Side-chain changes in a nanobody modelled against PqqD

The target is coenzyme PQQ synthesis protein D (PqqD) from Amycolatopsis.

Target sequence: MKLAKNVVFCETEYGAVLLDEASGLYWTLNPTGALAMGVLLDGKDKGDAVEAVVELYPASRDIVSTDVSNLLDQLHEAGLVEEK

Starting nanobody (VHH), numbered sequentially along the chain: EVQLQASGGGFVQPGGSLRLSCAASGSTISDYSVGWFRQAPGKEREFVSAIFSGGGGLSYYADSVKGRFTISRDNSKNTVYLQMNSLRAEDTATYYCAPLYLYGSGSYYRYWGQGTQVTVSS

All structures and binding effects described here, however plausible, are computed predictions and have not been measured.

1. With p.Leu58Asn in CDR2, the complex is predicted to hold about as well as the parent, here the starting nanobody. Leu58 lies against Thr12 and Val17 in the target's strands, whereas the polar asparagine keeps only Thr12. The nonpolar contact with Val17 seems dispensable in this setting. The change is not retained.

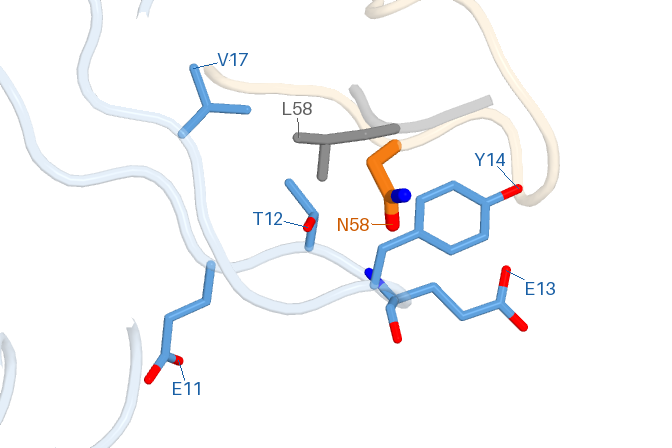
Close-up of p.Leu58Asn with target Thr12 and Val17, showing the old side chain in gray, the new one in orange and target residues in blue. Only one of the repeated predictions is pictured each time, with dashes for its possible hydrogen bonds; the text goes by what most predictions agree on, which may be fewer bonds.

2. The CDR3 change p.Leu102Trp is a predicted loss for binding. Leu102 rests against target Tyr26, but the tryptophan design cannot be placed reliably, so its contacts are unknown. The rigid indole may be too bulky for this position. Leucine stays.

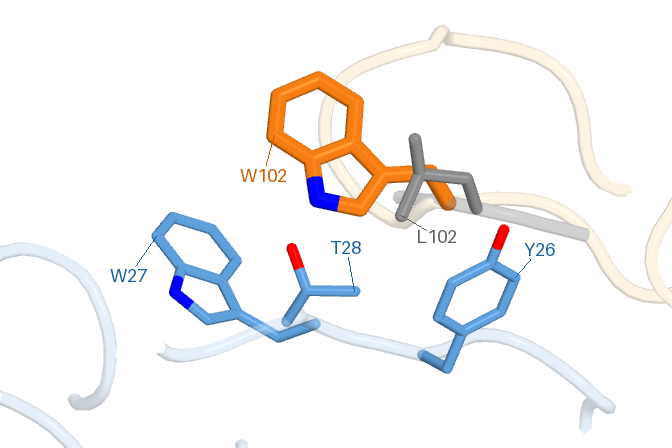
Position 102 in p.Leu102Trp, with target Tyr26, Trp27 and Thr28.

3. According to the prediction, the p.Tyr108Trp design binds the target much as the parent does. Tyr108, in CDR3, covers target Leu25, a natural nonpolar partner for an aromatic ring. The arrangement with tryptophan is uncertain, so whether the larger ring does the same cannot be said. The parent is unchanged.

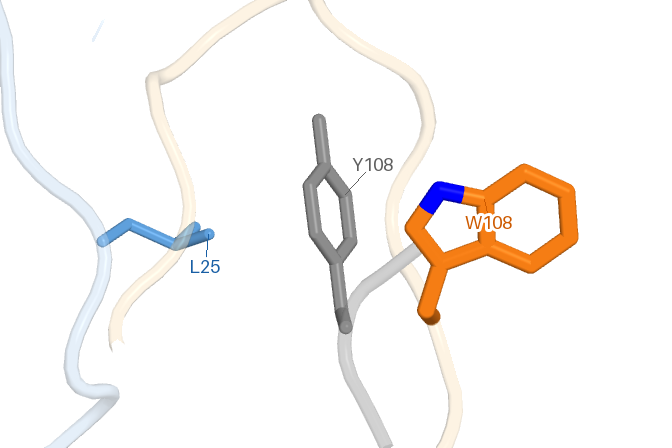
The p.Tyr108Trp change, shown with target Leu25.

4. In simulations of the complex, the p.Gly55Leu design is predicted to bind far more favorably than the parent. Gly55, in CDR2, has no side chain and only grazes target Tyr14. Leucine reaches Thr12, Tyr14, Gly15, Val17 and Thr28 of the target, while binder Leu58 gives up Thr12. The branched hydrocarbon probably buries strand and loop surface that glycine leaves open. This design becomes the parent.

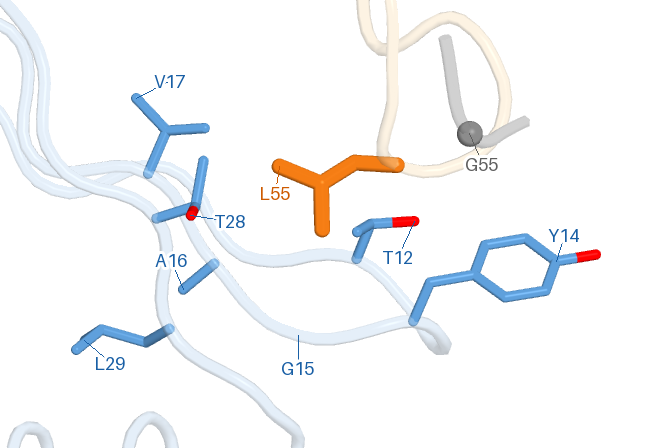
The p.Gly55Leu change, with target Thr12, Tyr14, Gly15, Val17 and Thr28.

5. Owing to p.Tyr103Glu in CDR3, the modelled complex weakens. Tyr103 forms a main-chain hydrogen bond with target Tyr26 and touches target Trp27 and the helix residue Ala78. Glutamate keeps the bond and Trp27 but loses Ala78. Elsewhere, binder Leu55 leaves Thr12 and Tyr14, and Phe52 leaves Leu19, although Leu58 gains Thr12 and Leu102 gains Trp27. A carboxylate is probably a poor substitute for a ring on this largely nonpolar patch. Tyrosine is kept.

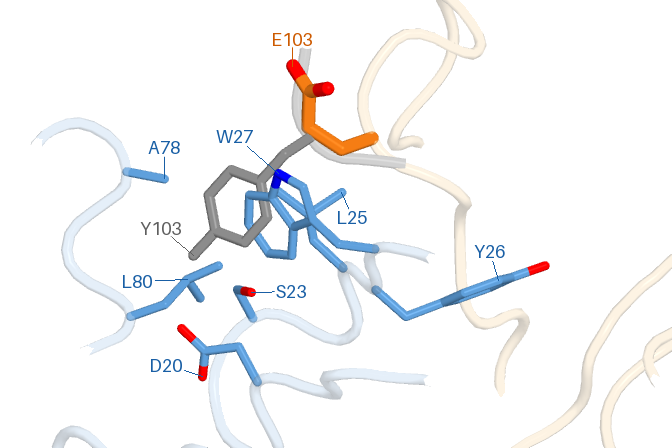
Position 103 in p.Tyr103Glu, with target Leu25, Tyr26, Trp27, Ala78 and Leu80.

6. The change p.Arg110Lys, also in CDR3, is computed to be a loss for binding. Arg110 hydrogen-bonds to the backbone of Ser23 in a target loop. Lysine makes no lasting contact with the target, and binder Tyr108 comes away from target Leu25. Since both side chains are positive, charge alone does not appear to be enough here. The parent stands.

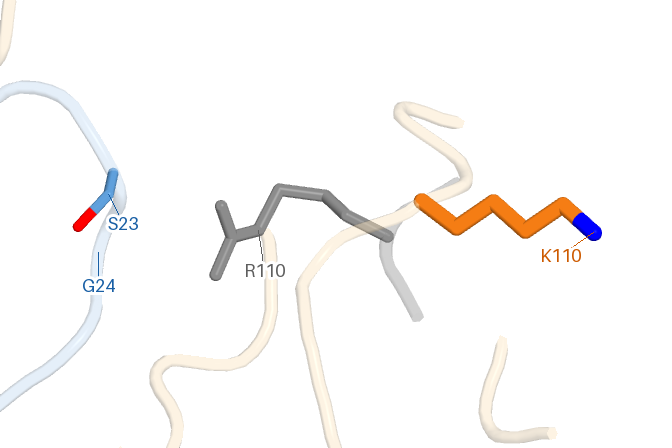
The p.Arg110Lys change, shown with target Ser23 and Gly24.

7. The p.Ser33Ile design is predicted to bind the target far worse than the parent. Ser33, in CDR1, sits against target Tyr26 and hydrogen-bonds to it. No dependable binding geometry emerges with isoleucine. It lacks the hydroxyl and adds branched bulk, either of which could disturb the fit around the target's ring. Serine remains.

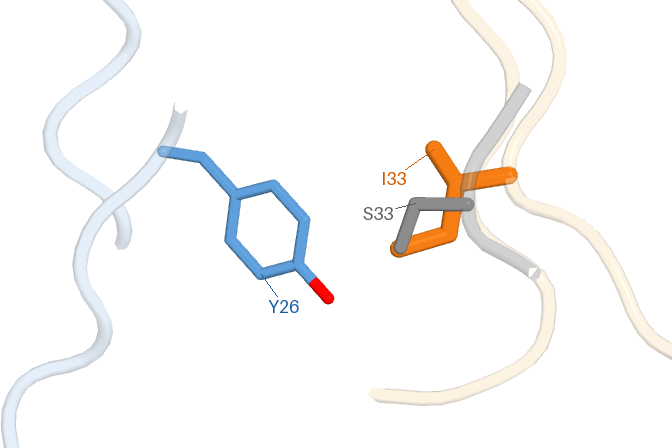
The p.Ser33Ile change, shown with target Tyr26.

8. When simulated with the target, the p.Phe52Arg design is computed to bind much less favorably than the parent. The CDR2 ring of Phe52 lies on target Val17, Leu19 and Tyr26, a hydrophobic patch on the strands. The position of the arginine design on the target is unresolved. A likely cause is the cost of burying a charge where an aromatic ring fits well. The change is dropped.

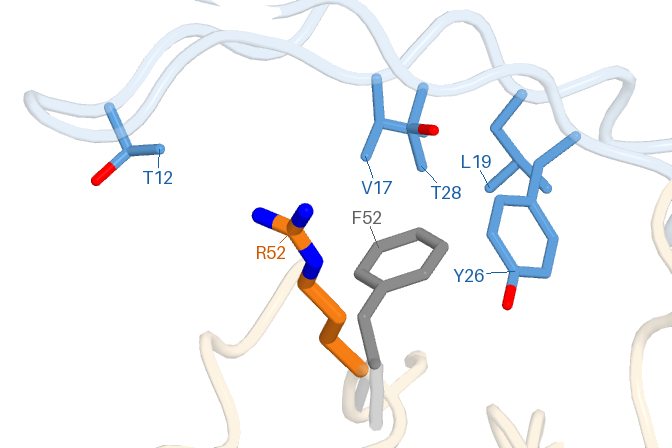
The p.Phe52Arg design laid onto the parent's pose, with target Val17, Leu19 and Tyr26.

9. As a result of p.Leu100Phe in CDR3, the predicted complex weakens sharply. In the parent, Leu100 touches target Gly24 and Tyr26. Phenylalanine keeps both and adds Leu19 and Glu21, but binder Leu55 loses Thr12, Tyr14 and Gly15. The larger ring may shift the nanobody enough to unseat part of CDR2, so that a local gain is paid for elsewhere. Leucine is retained.

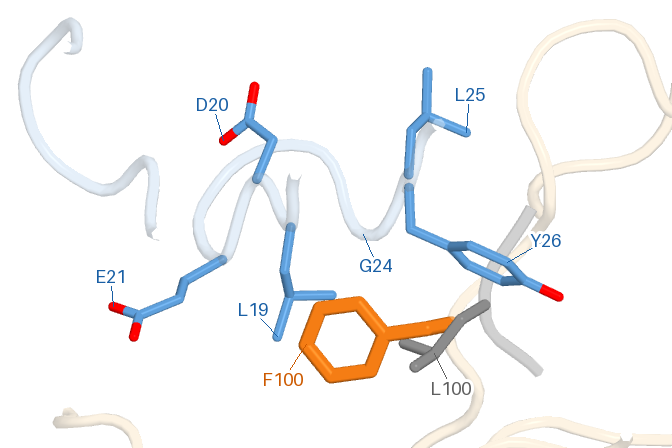
Position 100 in p.Leu100Phe, with target Leu19, Glu21, Gly24 and Tyr26.

10. The CDR2 change p.Ser53Leu is a predicted gain for binding. Ser53 only brushes target Tyr26, and leucine has no persistent target contact, so direct interactions do not explain the result. Elsewhere, framework Tyr60 of the binder gains target Leu19 and Glu21, while Leu55 loses Val17. Leucine may act indirectly, by altering how the loop sits. This design, carrying Leu53 and Leu55, becomes the parent.

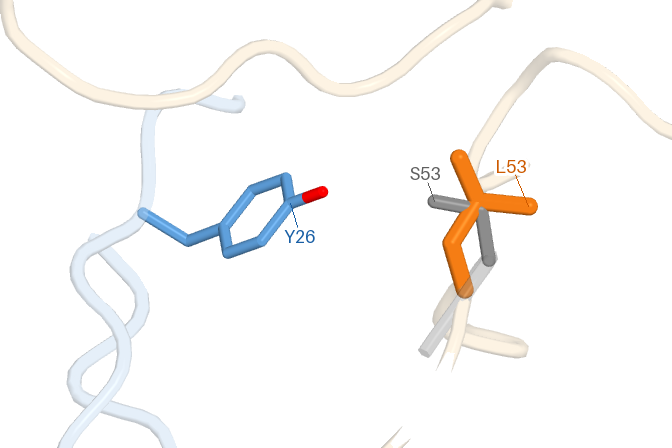
The p.Ser53Leu change, shown with target Tyr26.

11. By prediction, the p.Gly57Tyr design binds the target worse than the parent. Neither residue at this CDR2 position engages the target consistently, and the contacts offer no explanation. Glycine permits backbone angles that are costly for other residues, and the loop may rely on that freedom. Glycine stays.

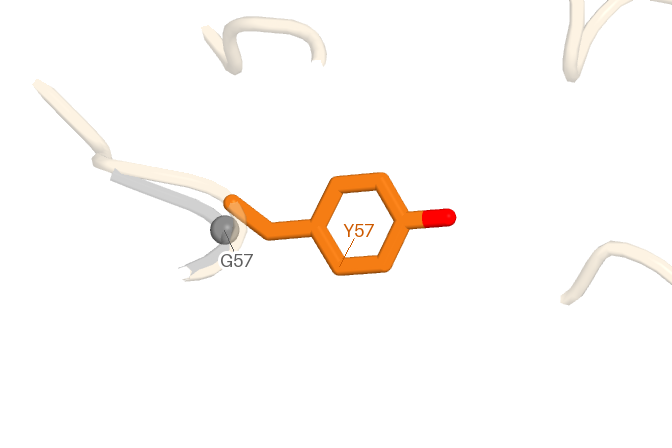
The p.Gly57Tyr change, with no target residue near enough to be drawn.

12. In the simulated complex, the p.Arg110Asn design is expected to bind far less favorably than the parent. Asparagine preserves arginine's hydrogen bond to the backbone of target Ser23, yet binder Tyr60 loses its packing against target Leu19 and Glu21 and its hydrogen bond to Glu21. Taken with design 6, this suggests that neither the charge nor the bond suffices alone. Arginine's long reach and guanidinium group may allow the bond without straining the rest of the interface, and it is kept.

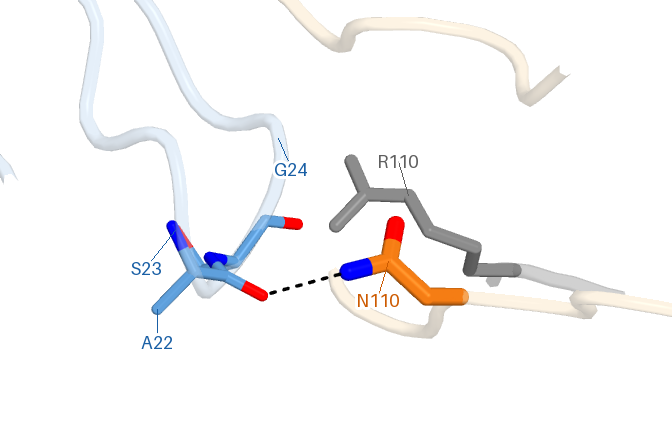
The p.Arg110Asn change, with the parent laid onto the new pose and target Ala22, Ser23 and Gly24 drawn.

13. Owing to the reversion p.Leu55Gly, the modelled complex weakens greatly. Leucine's contacts with target Thr12, Tyr14 and Gly15 shrink to a faint touch on Tyr14. Binder Leu58 trades Cys10 for Thr12, and Tyr60 loses Leu19 and its hydrogen bond to Glu21. This mirrors design 4 and shows that Leu53 does not make up for the missing side chain. Leu55 remains in the parent.

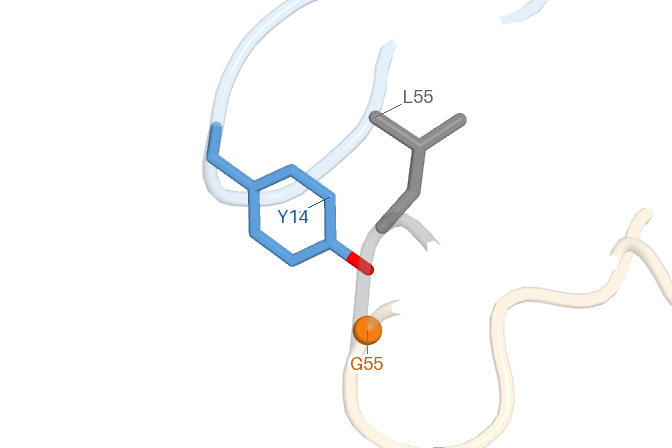
The p.Leu55Gly change beside target Tyr14, with the parent laid onto the new pose.

14. The change p.Leu58His is a loss for predicted binding. Leu58 now lies against target Cys10 and Val17, whereas histidine touches only Thr12. Binder Leu55 moves from Thr12, Tyr14 and Gly15 to Val17 and Thr28. Asparagine also kept only Thr12, without evident cost, but design 1 had a different parent that lacked Leu55. The penalty may therefore come from disturbing that neighbor more than from polarity itself. The change is not adopted.

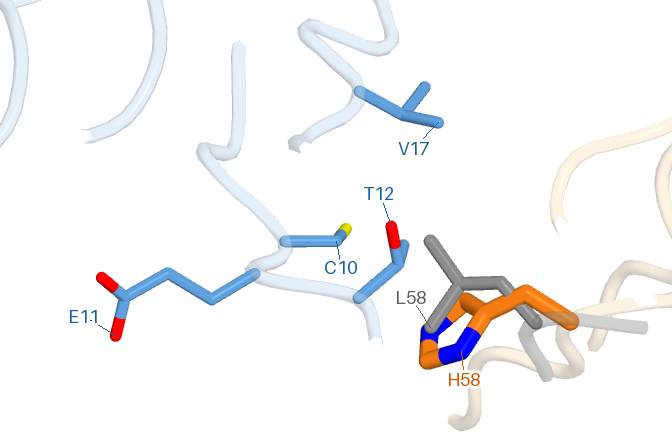
Position 58 in p.Leu58His, with target Cys10, Thr12 and Val17.

15. According to the prediction, the p.Tyr101Asp design binds the target far worse than the parent. Both residues pair their CDR3 main chain with the backbone of target Gly24 and Tyr26, so the local bonds do not account for the drop. Binder Tyr60, however, loses its packing against Leu19 and Glu21. The ring may support the shape of CDR3, or the added negative charge may be unwelcome near acidic target residues. Tyrosine is retained.

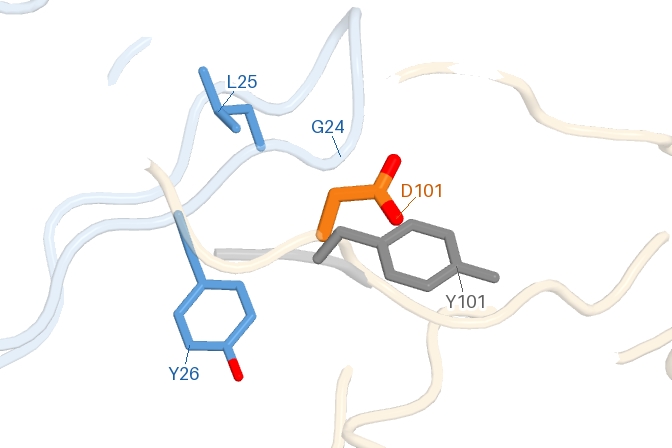
The p.Tyr101Asp change, with target Gly24, Leu25 and Tyr26.

16. In simulations with the target, the p.Tyr103His design is predicted to bind less favorably than the parent. Histidine keeps the main-chain bond to target Tyr26 and the contact with Trp27, but loses Leu25. Binder Leu100 gains Leu19, while Tyr60 draws back from Leu19 and Glu21. As with glutamate in design 5, a smaller, more polar side chain seems to cover this patch less well than tyrosine. The parent is unchanged.

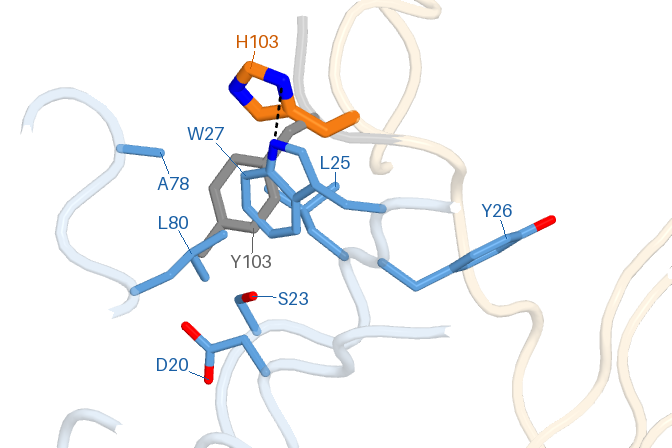
Position 103 in p.Tyr103His, with target Leu25, Tyr26, Trp27, Ala78 and Leu80.

17. Owing to p.Leu102Gln, the predicted complex strengthens. Glutamine keeps leucine's contact with target Tyr26 and adds a hydrogen bond to target Thr28, which binder Leu55 now also touches. A slender, flexible chain with an amide tip can plausibly satisfy this polar partner, whereas the tryptophan of design 2 may simply not fit. The change is carried forward.

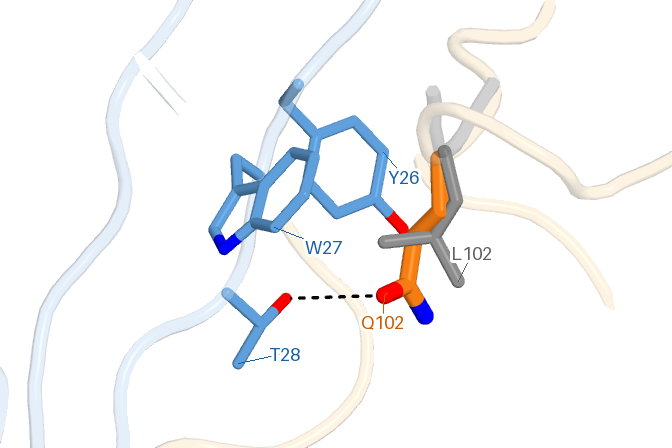
The p.Leu102Gln change, with target Tyr26, Trp27 and Thr28.

Design 17 is the best overall and combines p.Ser53Leu, p.Gly55Leu and p.Leu102Gln. It is predicted to bind far better than the starting nanobody, and its interface is modelled with confidence.

Final sequence: EVQLQASGGGFVQPGGSLRLSCAASGSTISDYSVGWFRQAPGKEREFVSAIFLGLGGLSYYADSVKGRFTISRDNSKNTVYLQMNSLRAEDTATYYCAPLYQYGSGSYYRYWGQGTQVTVSS

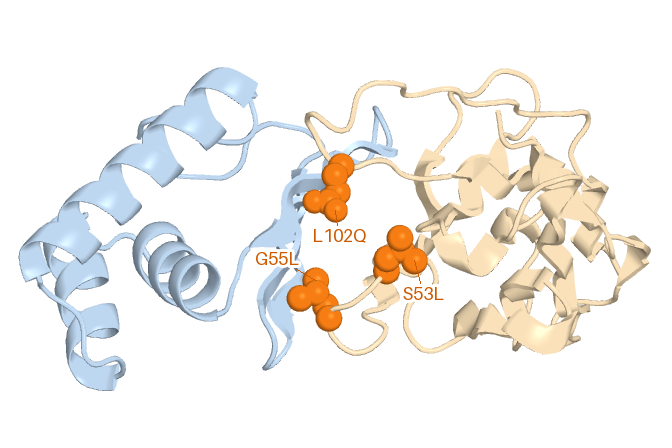
The whole final complex, with the target in pale blue, the binder in pale orange and the side chains that differ from the start as orange spheres.

The predictions favor a binder that pairs its CDR3 main chain with target Gly24 and Tyr26, through positions 101 and 103, and surrounds Tyr26 with well-fitted side chains. These are a small hydroxyl at 33, an aromatic ring at 52 that also covers Val17 and Leu19, leucine at 100, and a flexible amide at 102 that reaches Thr28. Tyrosine is preferred at 101 and at 103, where it finally spans target Leu25, Tyr26, Trp27, Ala78 and Leu80. Arginine is preferred at 110, against the Ser23 backbone.

In CDR2, the largest predicted gain comes from hydrophobic leucine at 55, over target Thr12, Tyr14, Gly15 and Thr28, with Leu58 alongside on Cys10 and Val17. Leucine at 53 and glycine at 57 are favored without steady contact. Framework Phe47 and Tyr60 both meet target Leu19 and Glu21, and although neither is varied, several designs predicted to be weaker lose these Tyr60 contacts. Position 108, over Leu25, appears to accept either tyrosine or tryptophan.

The predictions disfavor charged replacements for the rings at 52, 101 and 103, histidine at 58 or 103, shorter side chains at 110, and added bulk at 33, 57, 100 or 102. Above all, they favor new contacts that leave the rest of the interface seated, since a side chain can touch more of the target and still lower the computed binding.